The target is a DUF1828 domain-containing protein from Neobacillus: MKLKYQYDKEILTISEKQSESDIEITILFRNEESAKHLEAIRIFFDENDIYTDAIFNTYTDNSHQVIVRKDYYIDFILQLFKQTLLKSITWE

The starting nanobody, numbered sequentially along its chain, was: QVQLVETGGGLVQPGGSLRLSCTASGFAIRFYNLTWYRQAPGKQRELVAVIIRPDDGTNYTDSVRGRFTISRDNTKNMVYLQMNSLKPEDTAVYYCNVSSTGSWGQGTQVTVSS

The two are predicted to dock like this:
Amino acid sequence: MKLKYQYDKEILTISEKQSESDIEITILFRNEESAKHLEAIRIFFDENDIYTDAIFNTYTDNSHQVIVRKDYYIDFILQLFKQTLLKSITWE
Amino acid sequence: QVQLVETGGGLVQPGGSLRLSCTASGFAIRFYNLTWYRQAPGKQRELVAVIIRPDDGTNYTDSVRGRFTISRDNTKNMVYLQMNSLKPEDTAVYYCNVSSTGSWGQGTQVTVSS
């Protein structure tokens, strides 16, 4: 089974790059209001004792890089859903 | 033994209500993000609702928003899905899950007959 998700491309685009232990998620927002939801996720991960290895970078072109361990990947995707950045999540 | 057991499904008329329960054993749910999924025949298992620690923020898939409510009772180690204004489209097997597991219980069948 593989996790899949959908989002509105008029609001953001999401791409993933996988390494052996980590997943790099790149998010491009089309507006600043939507990007504030990612800030809420960053704060959650920074203040949480469990998710101590997550990396959040923001670049001048409004792209955002998130690097999470594979152990935390599903929790990050659920956070995107909770913050209304995803329309749906399914398992194939 | 980590276990999630779903109960509370049944046969109901359109417009009716059901409350699903998920009993967890072998771990404390307060440390995890909690989810409900559903799978209709011939369809993929889809996320229905989430409740996300530590602030217990929630979200729902669009087709159930305003009708379904996820909640949890950390003392009883239980997760709930209150389902109101049920529609035939809600007919599915419902599963609860914790954030990082790939393991699924048997689910509980909800049938909304027209």

All structures and outcomes here were computed, so each verdict reflects a predicted interface and not a measured affinity.

The first variant put arginine in place of Asn33 in the binder's CDR1, and predicted binding was greatly reduced. Asn33 had hydrogen-bonded to target Asp75. Arginine might seem a natural partner for that acid, but the complex could no longer be modelled reliably. The starting design remained the parent.

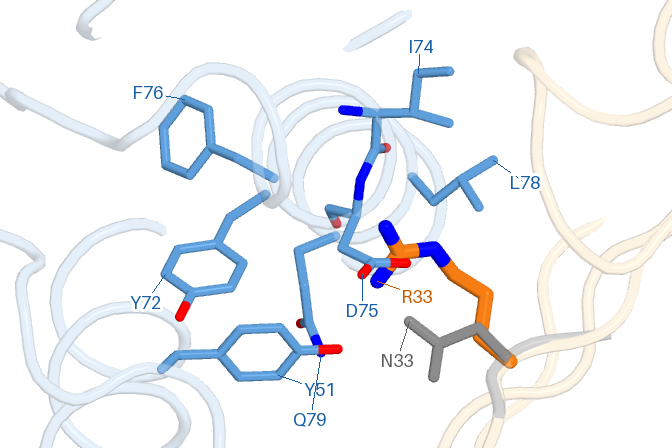
Arginine (orange) in place of Asn33 (gray), overlaid on the parent's pose, with target residues including Asp75, Leu78 and Gln79 in blue. Only one of the repeated predictions is pictured each time, with dashes for its possible hydrogen bonds; the discussion ignores those that don't recur across predictions.

Methionine in place of Ile52, in CDR2, was predicted to boost binding strongly. Isoleucine had rested against Leu78 and Lys82 on a target helix. Methionine kept both contacts and added Gln79, perhaps because its longer, flexible chain reached surface that was still uncovered. This variant became the parent.

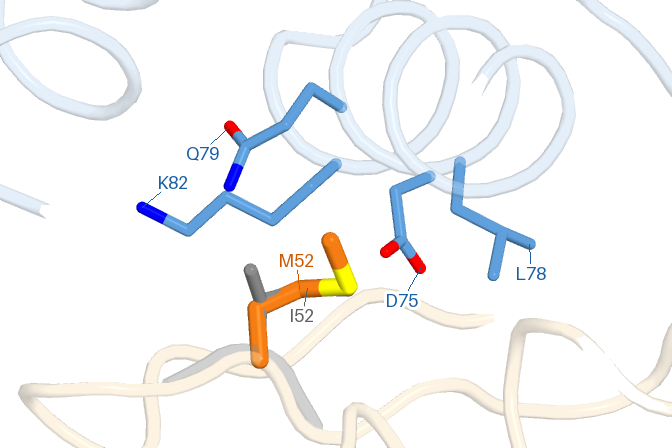
Methionine in place of Ile52, with target Leu78, Gln79 and Lys82.

With arginine in place of Ser99, in CDR3, predicted binding was sharply reduced. Serine had made the binder's other hydrogen bond to target Asp75. No trustworthy arrangement emerged for the variant, possibly because this site had room only for a small side chain.

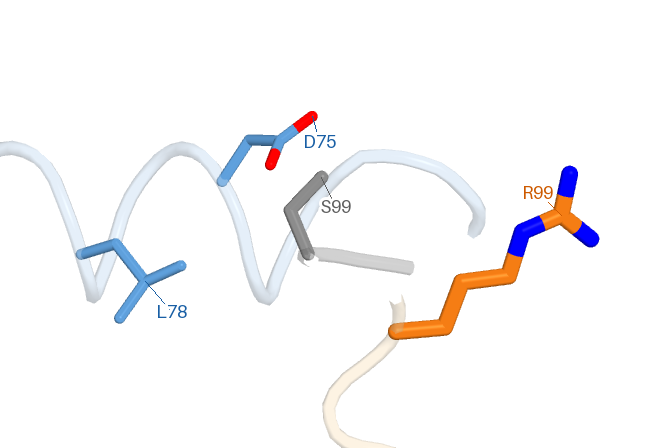
Arginine in place of Ser99, overlaid on the parent's pose, with target Asp75 and Leu78.

The next variant combined leucine in place of Phe31, arginine in place of Asn33 and asparagine in place of Ser99. The set was predicted to be strongly deleterious. Phe31 had made no steady contact, but both partners of target Asp75 were replaced, and the binder's placement became uncertain. Arg33 had been damaging alone and may have sufficed here.

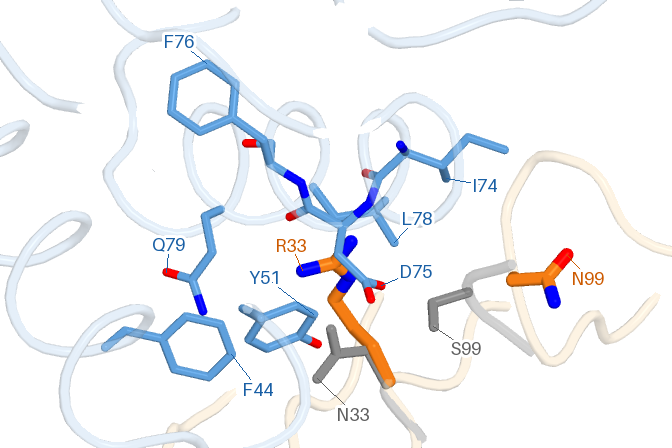
Arginine and asparagine in place of Asn33 and Ser99, overlaid on the parent's pose, with target Asp75 and Leu78.

Tryptophan in place of Ser99 was predicted to diminish binding greatly. Its ring lay against target Ile74, Leu78 and Trp91, but the hydrogen bond to Asp75 was gone. The new nonpolar contacts apparently could not compensate for taking a small polar partner away from the carboxylate.

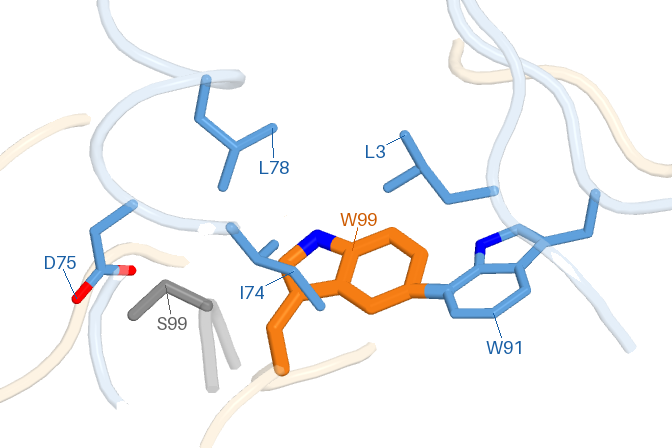
Tryptophan in place of Ser99, with target Ile74, Asp75, Leu78 and Trp91.

In CDR2, tyrosine in place of Val50 left predicted binding much reduced. Valine had sat against target Phe81. Pairing two aromatic rings can be favorable, but this variant gave no dependable model, suggesting that tyrosine was too large for the space.

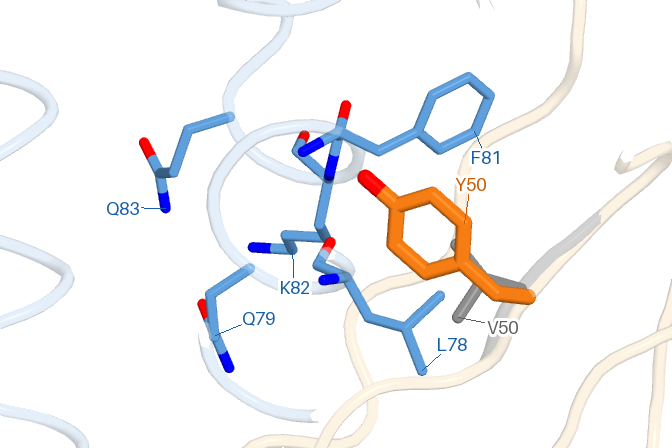
Tyrosine in place of Val50, overlaid on the parent's pose, with target Leu78, Phe81 and Lys82.

Tyrosine in place of Gly57, also in CDR2, was predicted to be highly deleterious. Glycine had only grazed target Lys82, and the variant could not be positioned with confidence. A bulky ring may have crowded the interface or distorted the loop.

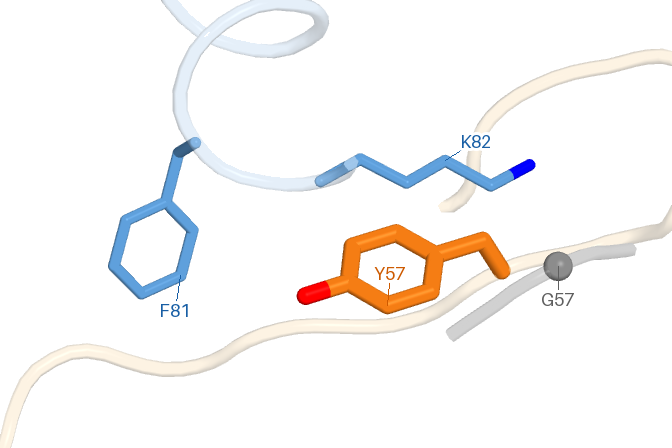
Tyrosine in place of Gly57, with target Phe81 and Lys82.

Isoleucine in place of Thr35, in CDR1, greatly reduced predicted binding. Both side chains contacted target Leu78, and binder Asp55 even gained a salt bridge to target Lys82. The contacts did not explain this result.

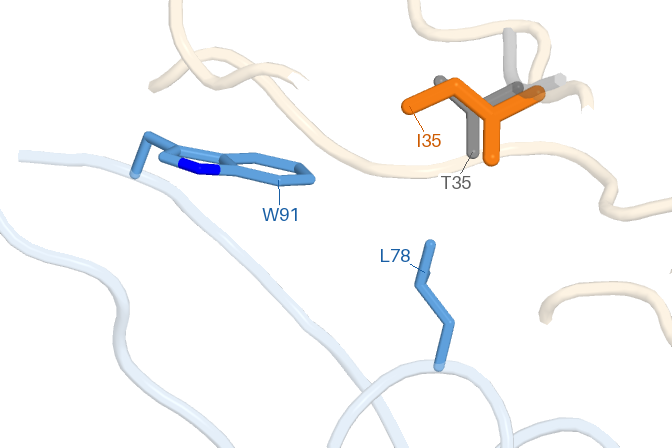
Isoleucine in place of Thr35, with target Leu78 and Trp91.

With phenylalanine in place of Asn33, predicted binding was greatly improved. The hydrogen bond to target Asp75 gave way to packing against Phe44, Asp75, Leu78 and Gln79. Nearby, binder Arg53 gained a hydrogen bond to target Tyr51, while binder Pro54 lost contact with Phe44. A broad, uncharged ring seemed to suit this partly hydrophobic patch better than a small amide. Phe33 joined Met52 in the new parent.

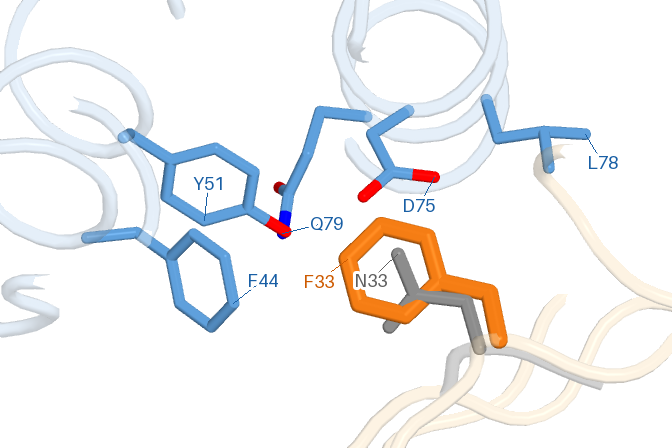
Phenylalanine in place of Asn33, with target Phe44, Asp75, Leu78 and Gln79.

Arginine in place of Phe31, in CDR1, was predicted to diminish binding. Neither residue touched the target consistently, but binder Met52 lost its contact with target Leu78. The effect may have been indirect, passed on through the shape of the loops.

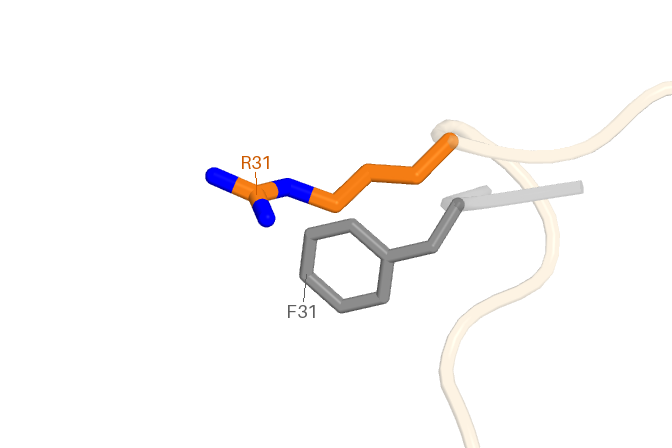
Arginine in place of Phe31, with no target residue close enough to draw.

Restoring isoleucine in place of Met52 left predicted binding essentially unchanged. Of methionine's contacts with target Leu78, Gln79 and Lys82, only the last survived. Methionine's earlier advantage had thus depended on its surroundings, perhaps fading because binder Phe33 now covered Leu78 and Gln79. The parent kept Met52.

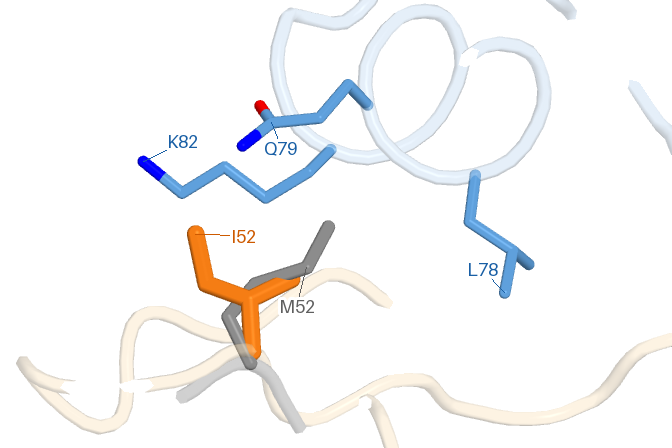
Isoleucine in place of Met52, with target Leu78, Gln79 and Lys82.

In CDR3, valine in place of Ser100 was predicted to be deleterious. Serine had brushed target Asp71, whereas valine brushed both Asp71 and Asp75, and binder Met52 lost its packing against target Leu78 and Gln79. A nonpolar branch was plausibly a poor neighbor for two acids.

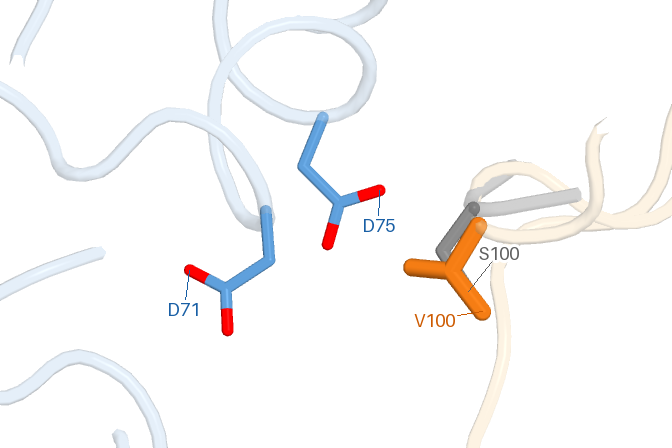
Valine in place of Ser100, with target Asp71 and Asp75.

Three substitutions then came together: arginine in place of Tyr32, isoleucine in place of Met52 and proline in place of Arg53. They were predicted to be beneficial. Position 32, in CDR1, had no stable contact before or after. Ile52 exchanged target Leu78 for Phe44 while keeping Gln79 and Lys82. Pro53 gave up the hydrogen bond to target Tyr51 and lightly touched Phe44. Target Lys82 also gained packing from binder Val50 and a salt bridge from binder Asp55. CDR2 may have settled into a better fit, though no single substitution could be credited. All three were carried forward.

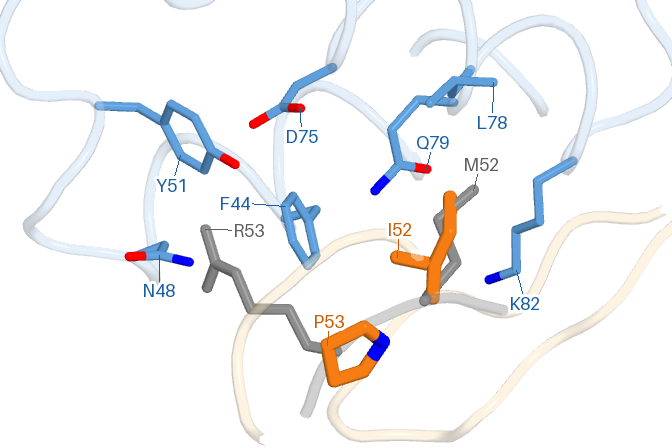
Isoleucine and proline in place of Met52 and Arg53, with target Phe44, Tyr51, Gln79 and Lys82.

Another variant had leucine in place of Ala28, asparagine in place of Phe33 and arginine in place of Pro53. Predicted binding was greatly reduced. Position 28, in CDR1, still made no steady contact, and Arg53 only skimmed target Phe44, Ile50 and Gln79. Binder Pro54 took over from Ile52 against Phe44. Asn33 recovered its hydrogen bond to target Asp75 but lacked the ring's broad packing, the likeliest cause given the earlier single substitution there.

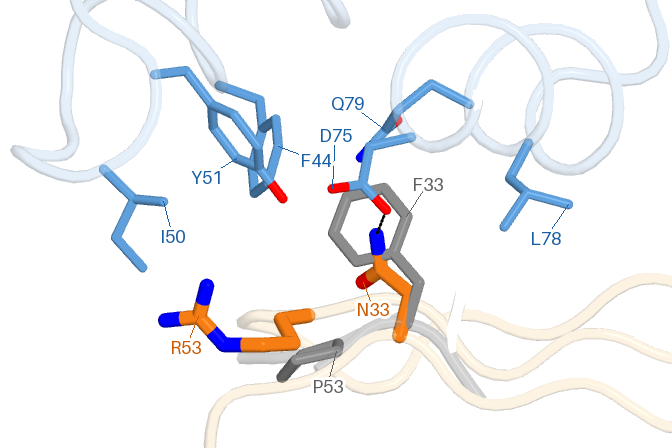
Asparagine and arginine in place of Phe33 and Pro53, with target Phe44, Ile50, Asp75 and Gln79.

Lysine in place of Phe33 was predicted to diminish binding severely. Without the ring that had covered target Phe44, Asp75, Leu78 and Gln79, no reliable complex was found. Together with the arginine result, this suggested that the patch disfavored long, positively charged side chains despite its aspartate.

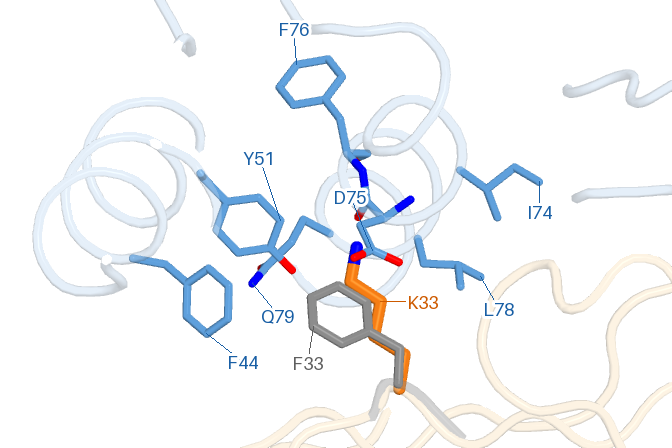
Lysine in place of Phe33, overlaid on the parent's pose, with target Phe44, Asp75, Leu78 and Gln79.

Aspartate in place of Gly57 was predicted to be neutral. Where glycine had hardly reached target Lys82, aspartate packed against it and formed a salt bridge. However, binder Val50 and Asp55 lost their interactions with that lysine, which seemed merely to have changed partners. The parent retained glycine.

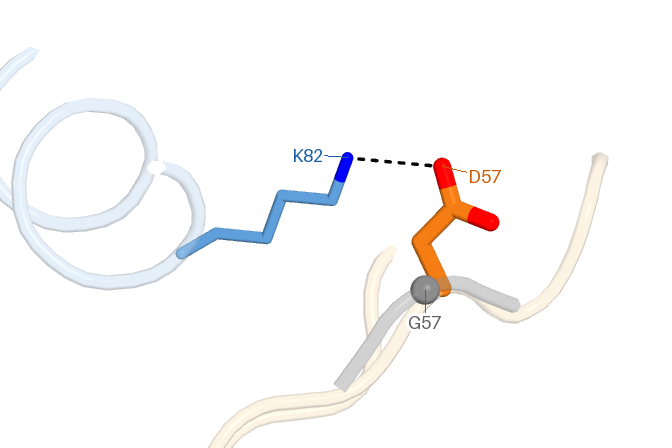
Aspartate in place of Gly57, with target Lys82.

With phenylalanine in place of Val50, predicted binding was sharply reduced. The ring added target Leu78 to valine's contacts with Phe81 and Lys82, and binder Phe31 reached target Ile50. Yet binder Thr35 lost Leu78, Ile52 lost Gln79, and Asp55 lost its salt bridge. As suspected for tyrosine here, the ring probably crowded its neighbors.

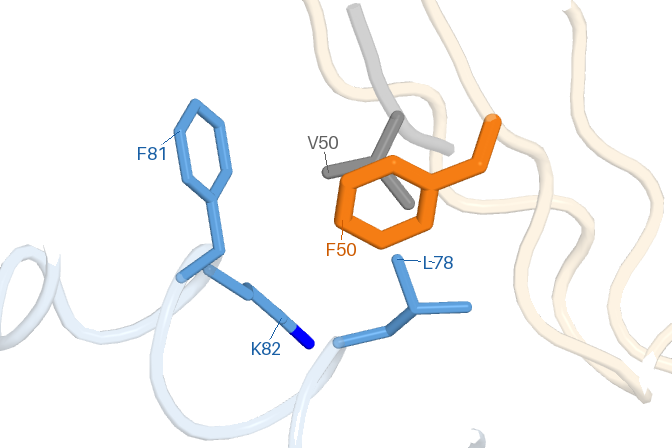
Phenylalanine in place of Val50, with target Leu78, Phe81 and Lys82.

Phenylalanine in place of Ile52 was predicted to be deleterious. It kept target Gln79 and Lys82 and traded Phe44 for Leu78, while binder Val50 and Asn59 stopped packing against Lys82. Methionine had reached the same target residues without penalty, so the ring's bulk and rigidity were the likelier problem.

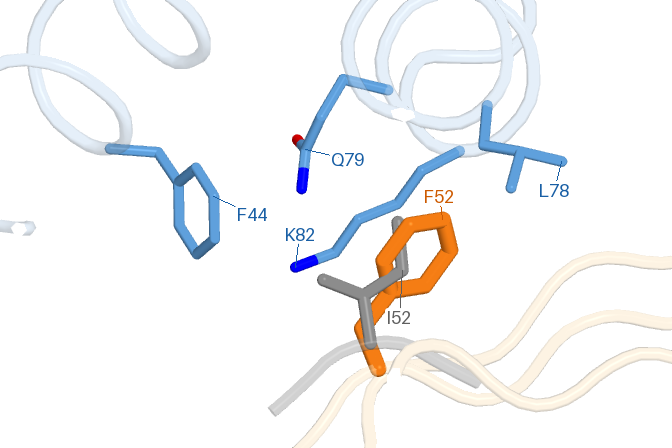
Phenylalanine in place of Ile52, with target Phe44, Leu78, Gln79 and Lys82.

Alanine in place of Gly57 left predicted binding about unchanged. It made firmer contact with target Lys82, and binder Leu47 reached target Leu78, but binder Val50 and Asp55 lost their hold on the lysine. Gains and losses appeared to cancel, and alanine was not kept.

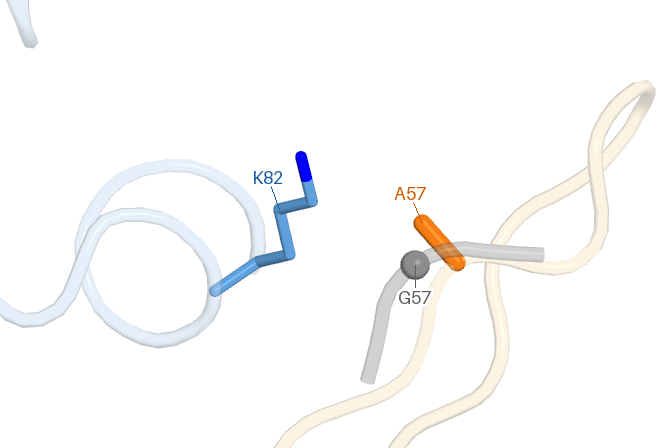
Alanine in place of Gly57, with target Lys82.

The best design overall carried arginine in place of Tyr32, phenylalanine in place of Asn33 and proline in place of Arg53, with position 52 back at isoleucine. Its interface was modelled with confidence, and predicted binding was greatly improved over the start. Its sequence was: QVQLVETGGGLVQPGGSLRLSCTASGFAIRFRFLTWYRQAPGKQRELVAVIIPPDDGTNYTDSVRGRFTISRDNTKNMVYLQMNSLKPEDTAVYYCNVSSTGSWGQGTQVTVSS

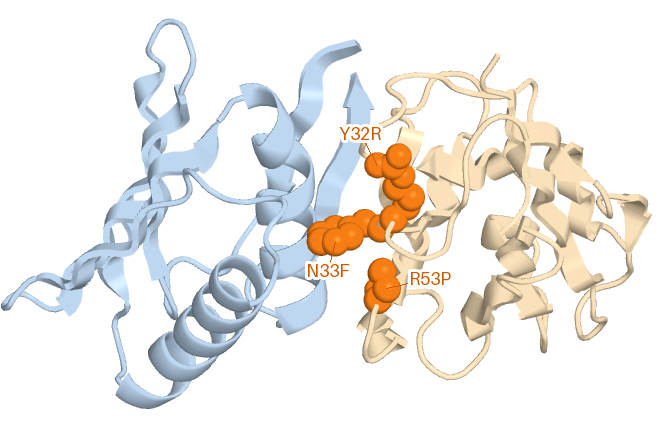
The final complex, with the target pale blue, the binder pale orange and side chains that differ from the start as orange spheres.

The predictions favored a binder that engaged two surfaces. Against the target's strands, framework residues Arg45 and Leu47 made backbone hydrogen bonds to target Trp91 and Ile89. Binder Tyr37 and Trp104 packed against Trp91, and binder Gln44 hydrogen-bonded to target Thr90 and Glu92. These binder residues were never varied, nor was Asn59, which hydrogen-bonded to the backbone of target Phe81, so their preferences remained untested.

Against the target's helices, the predictions favored phenylalanine at binder position 33, a small hydrogen-bonding serine at 99 for target Asp75, threonine at 35 beside target Leu78, and compact valine at 50 against target Phe81. With Phe33 present, either isoleucine or methionine suited position 52. Target Lys82 accepted an acidic partner at binder position 55 or 57, with no predicted gain from supplying both.

The binder substitutions to avoid were positive charge at 33, large side chains at 99, aromatic rings at 50, 52 and 57, isoleucine at 35, arginine at 31 and valine at 100. Neither an opposite charge nearby nor an added contact was enough in itself to improve predicted binding.